Designing a minibinder for a bacterial CENP-V/GFA domain-containing protein

This site poses a problem of mixed chemistry. Acidic and basic side chains lie close to small nonpolar patches, and a helix runs out into a loop with exposed backbone groups. A partner must cover the greasy parts while making up for the water it strips from the polar ones. The target is a bacterial CENP-V/GFA domain-containing protein, and the binder is an 85-residue minibinder that meets it with its second and third helices and the loop between them. Every structure and binding effect described here is a computed prediction, not a measurement.

Target sequence: MTAPGEKTGGCHCGAVRFTARDVPDTASICHCKMCRRWTGSALVGVSLPEGNVTWEGEAHIKTLQSTRWAERAWCQRCGSHLWFRVTLASAFSGEVEIPLGLFDEPDGFVVTSEIYIDKKPDAYAFDGADTRTQMTRAECVAKFSVLGEDEAE

Starting binder: GKQERLAALKEAVAVYAKLMEEVKDRPGMAKAYEDYKIAREGTQRVAEYVARGAIDDPEEIDELEREFRALVEKAKASLEKLRAQ

Predicted starting complex, target first:
Amino acid sequence: MTAPGEKTGGCHCGAVRFTARDVPDTASICHCKMCRRWTGSALVGVSLPEGNVTWEGEAHIKTLQSTRWAERAWCQRCGSHLWFRVTLASAFSGEVEIPLGLFDEPDGFVVTSEIYIDKKPDAYAFDGADTRTQMTRAECVAKFSVLGEDEAE
Amino acid sequence: GKQERLAALKEAVAVYAKLMEEVKDRPGMAKAYEDYKIAREGTQRVAEYVARGAIDDPEEIDELEREFRALVEKAKASLEKLRAQ
Repeated sequence: MTAPGEKTGGCHCGAVRFTARDVPDTASICHCKMCRRWTGSALVGVSLPEGNVTWEGEAHIKTLQSTRWAERAWCQRCGSHLWFRVTLASAFSGEVEIPLGLFDEPDGFVVTSEIYIDKKPDAYAFDGADTRTQMTRAECVAKFSVLGEDEAE
Repeated sequence: GKQERLAALKEAVAVYAKLMEEVKDRPGMAKAYEDYKIAREGTQRVAEYVARGAIDDPEEIDELEREFRALVEKAKASLEKLRAQ
């Protein structure tokens, strides 16, 4: 039993656990090449402020700065993916993306967006596509910046 | 180099800026205008990313350049079809 608005989760082996507060009821799907290779399919994730998440078992967490602007984390004992986050100062700073599958109670989330939809393998599709925003890589690059807003022309 | 190619694409996209603004509300042009805007804004952002080291994969940069160029060509084809009326 947890406090209202609080959710818990963790890796497969139990060595890494988290408690998150003020968790939104929305999720997104990323089909980019890096997310596909990191997860084996697509990243279905929940985005929330990193200050709203408390991790236990940190000695078992490994990280990789996978691009100049982002890091990914996993449990070194079982391999479960833990988070993605932007590490450069930007409009995305301070947010963490947690795979939906890590939550102990994963029901009740609504997928509101799919990004990099043009990079999704043709072997599958997520039901309900007409109920959510879908963006190609070109659209994502045009619309979102991982750099600070004051660097715009 | 890659910055030079992106600058050339940025200039090529800019040629259509005034005309696309003039026709954006014409019937059948909404998709073309959207494609044009994606190409314009996306090209500018990729050039910014390359200059600041946020993207360093040459293959990804080439793919994005081709994707934006394809969007410009689609918008241009729609414009040519409109002007043939």

Each round makes a change to the current lead, the best design so far, and is judged against it. Changes always refer to the binder.

Round 1. The change p.Phe68Met is predicted to weaken binding. In helix 3, the binder's Phe68 rests against target Ala138 and Val141, whereas methionine reaches only Ala138. Binder Leu71 picks up a contact with Ala138, but binder Ile38 loses its own, and binder Tyr49 comes away from target Val146. A flexible chain probably supports this region less well than a rigid ring. The starting design remains the current lead.

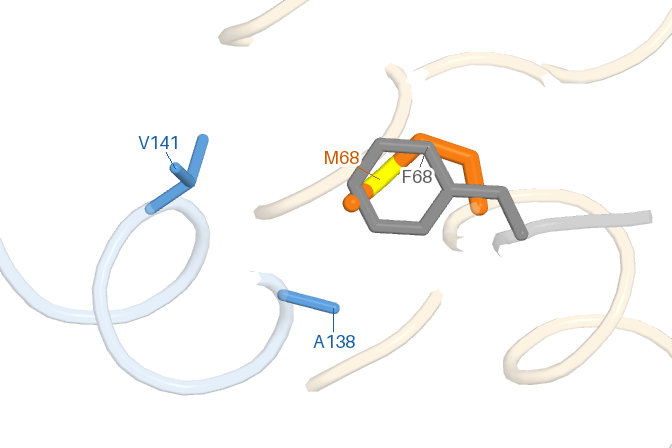
The change p.Phe68Met beside target Ala138 and Val141, with the old side chain in gray, the new one in orange and target residues in blue. Each close-up shows one of several predicted models, with close polar atoms joined by dashes; a bond that most other predictions lack is treated as absent in the text.

Round 2. With p.Tyr49Lys, binding is predicted to weaken sharply. The binder's Tyr49, in helix 2, hydrogen-bonds to the backbone of target Phe144 and Val146 and lies against Val146 and Leu147. The lysine variant cannot be placed on the target with confidence. Presumably a charged, flexible chain is a poor substitute for a ring that covers nonpolar surface while positioning a hydroxyl. Tyrosine stays.

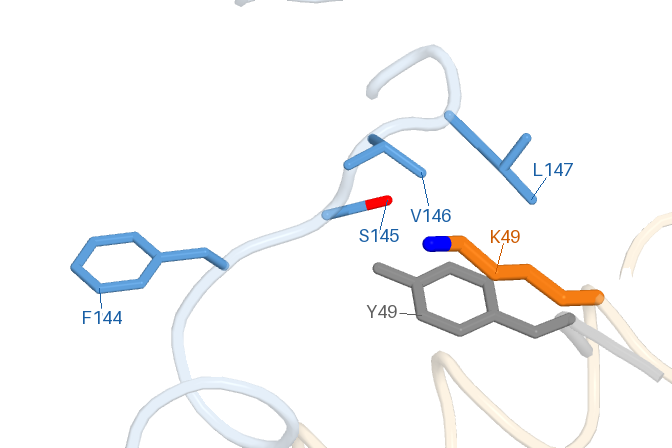
The change p.Tyr49Lys, laid onto the earlier design's pose, near target Phe144, Val146 and Leu147.

Round 3. The substitution p.Glu67Gln is predicted to weaken binding greatly. In helix 3, binder Glu67 forms salt bridges with target Lys119 and Arg137, although it also sits near the like charge of Asp118. Glutamine keeps the shape without the charge, and no reliable complex emerges. The two attractions appear to outweigh the one repulsion, and glutamate is retained.

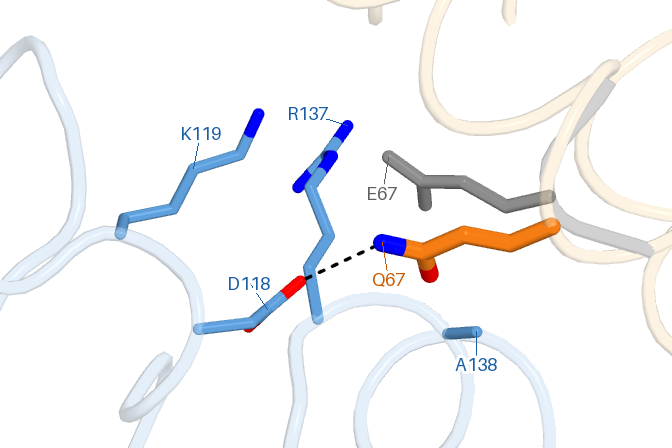
The change p.Glu67Gln among target Asp118, Lys119 and Arg137.

Round 4. Next comes p.Glu63His, for which the prediction is much weaker binding. Binder Glu63, one helical turn from Glu67, also pairs with target Arg137. Histidine is mostly neutral and cannot supply that salt bridge, and the variant's placement is uncertain. Together with round 3, this suggests that the basic patch needs both carboxylates. The current lead is unchanged.

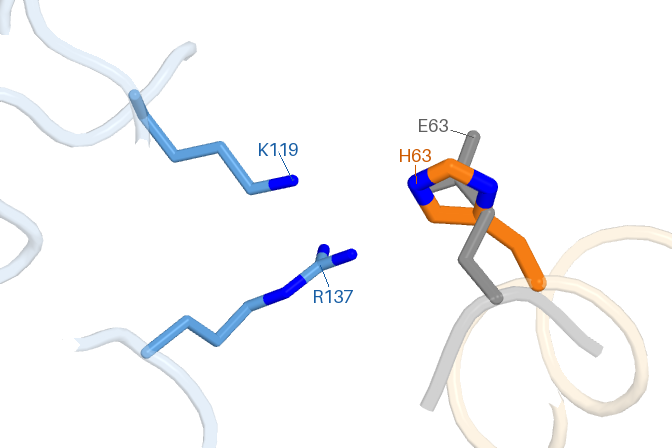
The change p.Glu63His, laid onto the earlier design's pose, near target Lys119 and Arg137.

Round 5. The change p.Phe68Trp is predicted to weaken binding severely. Tryptophan keeps the aromatic character of the binder's phenylalanine, but the model finds no dependable arrangement for the complex. Its fused rings may be too broad for the space beside target Ala138 and Val141. It is not carried forward.

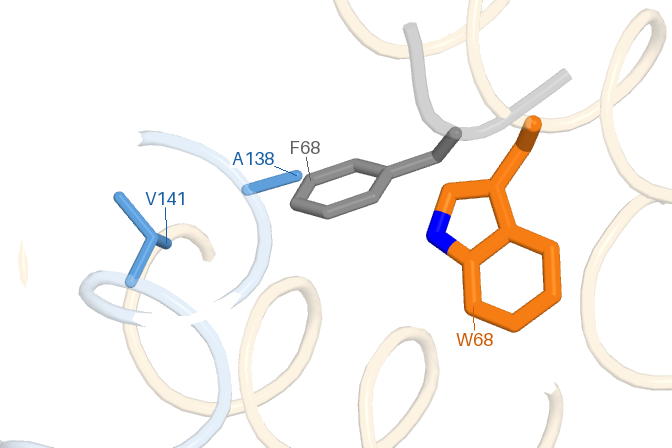
The change p.Phe68Trp, laid onto the earlier design's pose, beside target Ala138 and Val141.

Round 6. For p.Gly42Ala, the model predicts a steep weakening of binding. The binder's Gly42, in helix 2, only grazes target Val141 and Ala142, yet one added methyl group leaves the docking in doubt. Alanine normally suits a helix better than glycine, so the likely cause is crowding where the two proteins approach closely. Glycine stays.

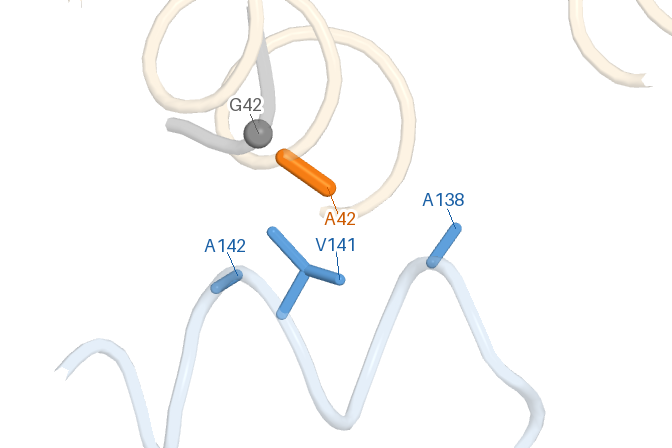
The change p.Gly42Ala facing target Ala138, Val141 and Ala142.

Round 7. The substitution p.Ala54Ile is predicted to strengthen binding. In the loop between binder helices 2 and 3, Ala54 makes a backbone hydrogen bond to target Trp69. Isoleucine gives up that bond but nestles against target Trp69, Leu88 and Leu147. Burying this nonpolar cluster, which alanine is too short to cover, plausibly more than repays the loss. This variant becomes the current lead.

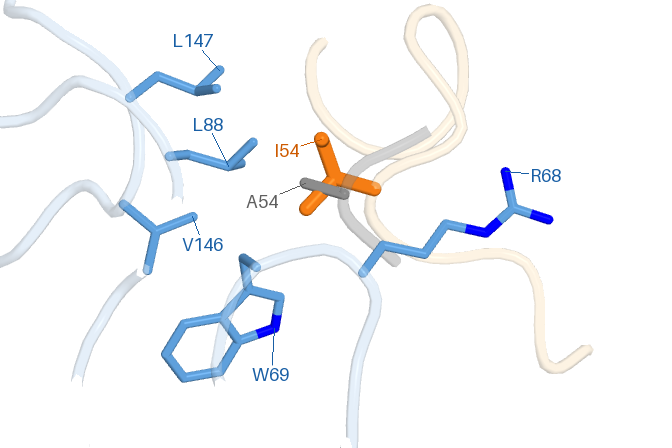
The change p.Ala54Ile among target Trp69, Leu88 and Leu147.

Round 8. Binding is predicted to weaken drastically with p.Tyr49Ile. In the current lead, binder Tyr49 still hydrogen-bonds to the backbone of target Val146 and covers Val146 and Leu147. Isoleucine is nonpolar but shorter and has no hydroxyl, and the variant yields no trustworthy pose. Hydrophobicity alone seems insufficient here, so tyrosine is kept.

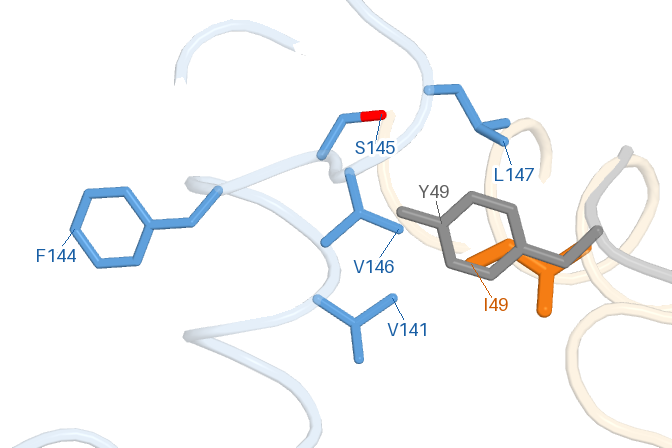
The change p.Tyr49Ile near target Phe144, Val146 and Leu147.

Round 9. The change p.Arg45Ala is predicted to weaken binding. From helix 2, binder Arg45 hydrogen-bonds to the backbone of target Val141 and Ala142 and leans on Phe144 and Ser145. The end of a helix typically exposes carbonyl oxygens, which suit arginine's positively charged donors. Alanine merely brushes target Val141 and Ser145, and binder Ile54 loses touch with target Leu147. The current lead stands.

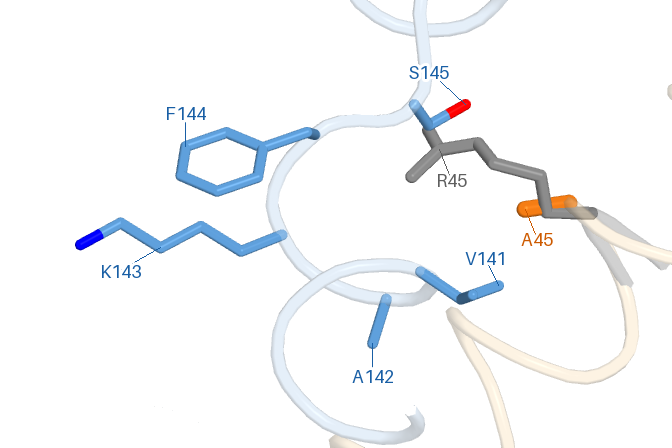
The change p.Arg45Ala beside target Val141, Ala142, Phe144 and Ser145.

Round 10. At the same position, p.Arg45Leu is predicted to weaken binding by a wide margin. Leucine has more bulk than alanine but likewise cannot hydrogen-bond to the backbone of target Val141 and Ala142. With no credible complex to inspect, contacts cannot explain why it fares so much worse. Arginine remains.

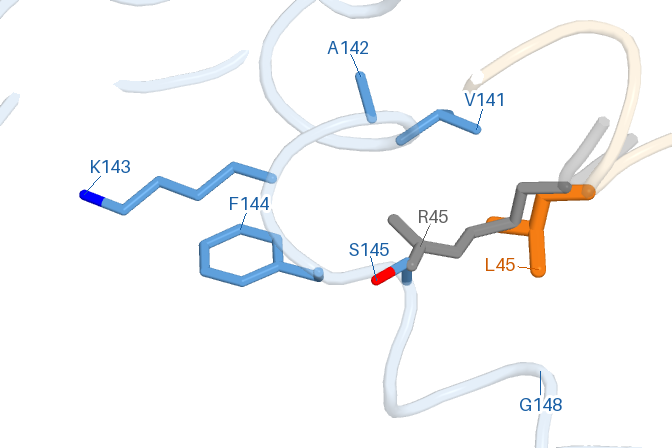
The change p.Arg45Leu near target Val141, Ala142, Phe144 and Ser145.

Round 11. With p.Ile38Lys, the prediction is weaker binding. The binder's Ile38, in helix 2, lies across target Ala138, Glu139 and Ala142. Lysine keeps only Glu139, with which it forms a salt bridge. Elsewhere, binder Glu60 and Glu63 gain bridges to target Arg137 and Lys119 respectively, and binder Leu64 meets target Ala138. Binder Asp56 and Glu67, however, lose their bridges to target Arg68 and Lys119. The new ion pairs apparently do not repay the losses, though so much rearranges that no single cause stands out. Isoleucine stays.

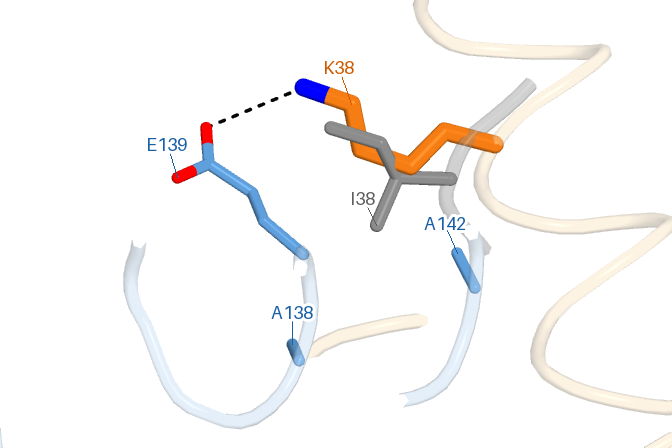
The change p.Ile38Lys against target Ala138, Glu139 and Ala142.

Round 12. The substitution p.Arg45Ile is predicted to weaken binding. Isoleucine fits against target Val141, Ala142 and Ser145, but arginine's backbone hydrogen bonds are gone. All three nonpolar replacements fall short, which suggests that filling the space does not make up for those bonds. The current lead keeps arginine.

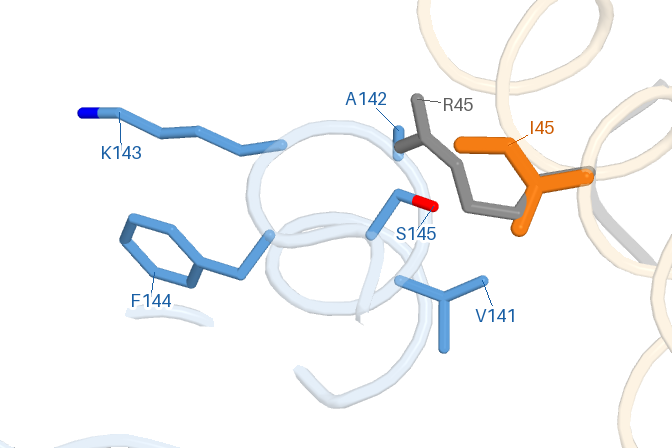
The change p.Arg45Ile beside target Val141, Ala142 and Ser145.

Round 13. Much weaker binding is predicted for p.Tyr49Glu. Glutamate puts a carboxylate where the binder's ring covers target Val146 and Leu147, and the model cannot settle on a complex. Positive, negative and aliphatic replacements all fare poorly, so tyrosine's combination of ring, reach and hydroxyl probably matters. It is retained.

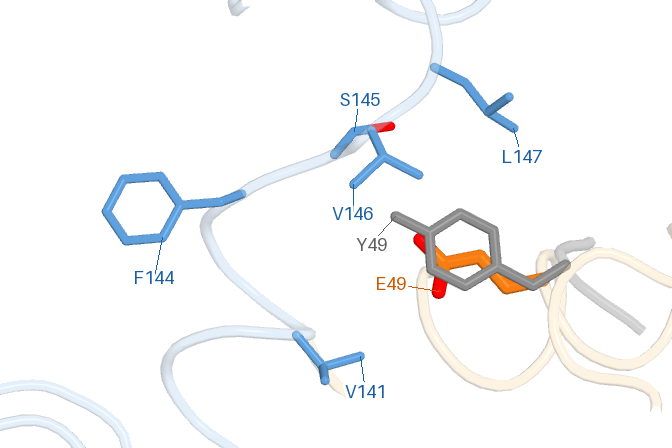
The change p.Tyr49Glu, laid onto the earlier design's pose, near target Phe144, Val146 and Leu147.

Round 14. The change p.Phe68Tyr is predicted to strengthen binding. The binder's ring still rests on target Ala138, and the added hydroxyl allows a hydrogen bond to that residue's backbone. Contact with target Val141 is lost, and binder Ile38 leaves target Ala138 and Ala142. Methionine also loses Val141 but offers nothing comparable in return, so the new bond is the likely source of the gain. This variant, which also carries Ile54, becomes the current lead.

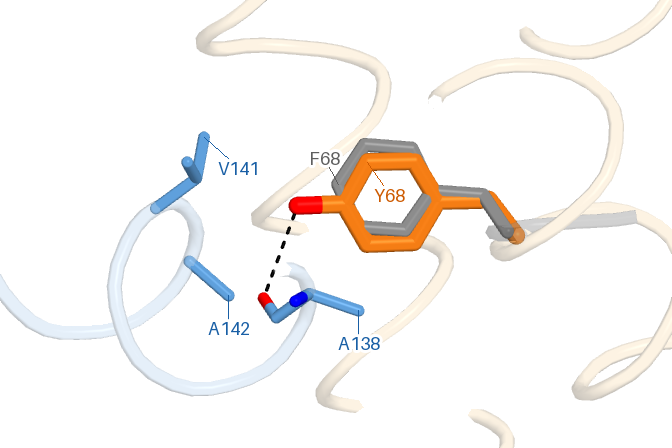
The change p.Phe68Tyr beside target Ala138, Val141 and Ala142.

Round 15. Introducing p.Gly42Asp is predicted to weaken binding strongly. Binder Gly42 now makes only glancing contact with target Ala142, and the aspartate variant has no convincing docked structure. As with alanine, lack of room is the simplest reading, perhaps compounded by the cost of burying a charge. Glycine is kept.

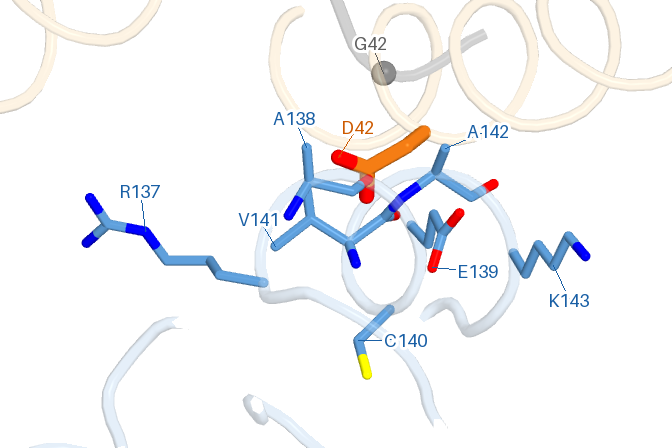
The change p.Gly42Asp, laid onto the earlier design's pose, facing target Ala138, Val141 and Ala142.

Round 16. Binding is predicted to strengthen with p.Glu48Ile. In helix 2, binder Glu48 rests against target Leu147, whereas isoleucine only skims Leu147 and Glu151, so the contacts do not explain the gain. One possibility is that it helps to remove a negative charge near the target's acidic tail. The change joins Ile54 and Tyr68 in the current lead.

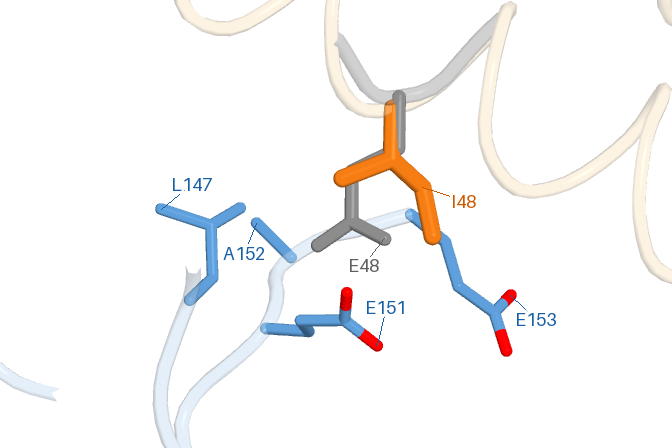
The change p.Glu48Ile near target Leu147, Glu151 and Glu153.

Round 17. The substitution p.Arg52Met is predicted to weaken binding substantially. Binder Arg52, near the end of helix 2, lies against target Leu147, and methionine keeps that contact. However, the binder shifts on the target, and its Glu67 loses the salt bridge to target Lys119. Arginine's positive charge near target Asp150 and Glu151 may help orient the binder, though it forms no salt bridge in the current lead. Arginine stays.

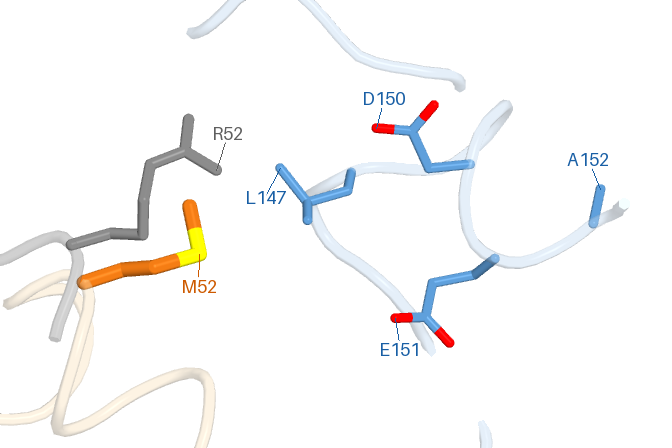
The change p.Arg52Met near target Leu147, Asp150 and Glu151.

The best design overall is the one from round 16, p.Glu48Ile/p.Ala54Ile/p.Phe68Tyr. It is predicted to bind far more strongly than the starting design, and its interface is modelled with confidence.

Final binder: GKQERLAALKEAVAVYAKLMEEVKDRPGMAKAYEDYKIAREGTQRVAIYVARGIIDDPEEIDELEREYRALVEKAKASLEKLRAQ

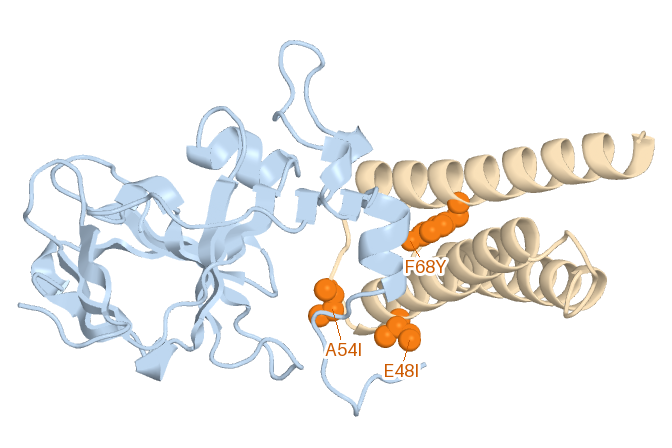
The whole final complex, with the target in pale blue, the binder in pale orange and the side chains changed by p.Glu48Ile/p.Ala54Ile/p.Phe68Tyr as orange spheres.

For this target, the predictions favor side chains that hydrogen-bond to its backbone while covering the surface nearby. Binder Arg45 does this at target Val141 and Ala142, and in the final model also pairs with Glu151. Binder Tyr49 does it at target Val146, and binder Tyr68 at target Ala138. The target's basic patch of Lys119 and Arg137 calls for glutamates at binder positions 63 and 67, with binder Leu64 lying against Arg137.

Around target Trp69 and Leu147, the predictions favor a branched nonpolar residue at binder position 54 and arginine at 52. The neighboring binder residues Gly53 and Asp56 engage target Arg68, though neither is varied here. Isoleucine is preferred to lysine at binder position 38 and, for less certain reasons, to glutamate at 48.

The predictions argue against adding a side chain at binder position 42, removing the charge at 45, 52, 63 or 67, replacing Tyr49 with a charged or aliphatic residue, and putting either a flexible chain or a fused ring at 68.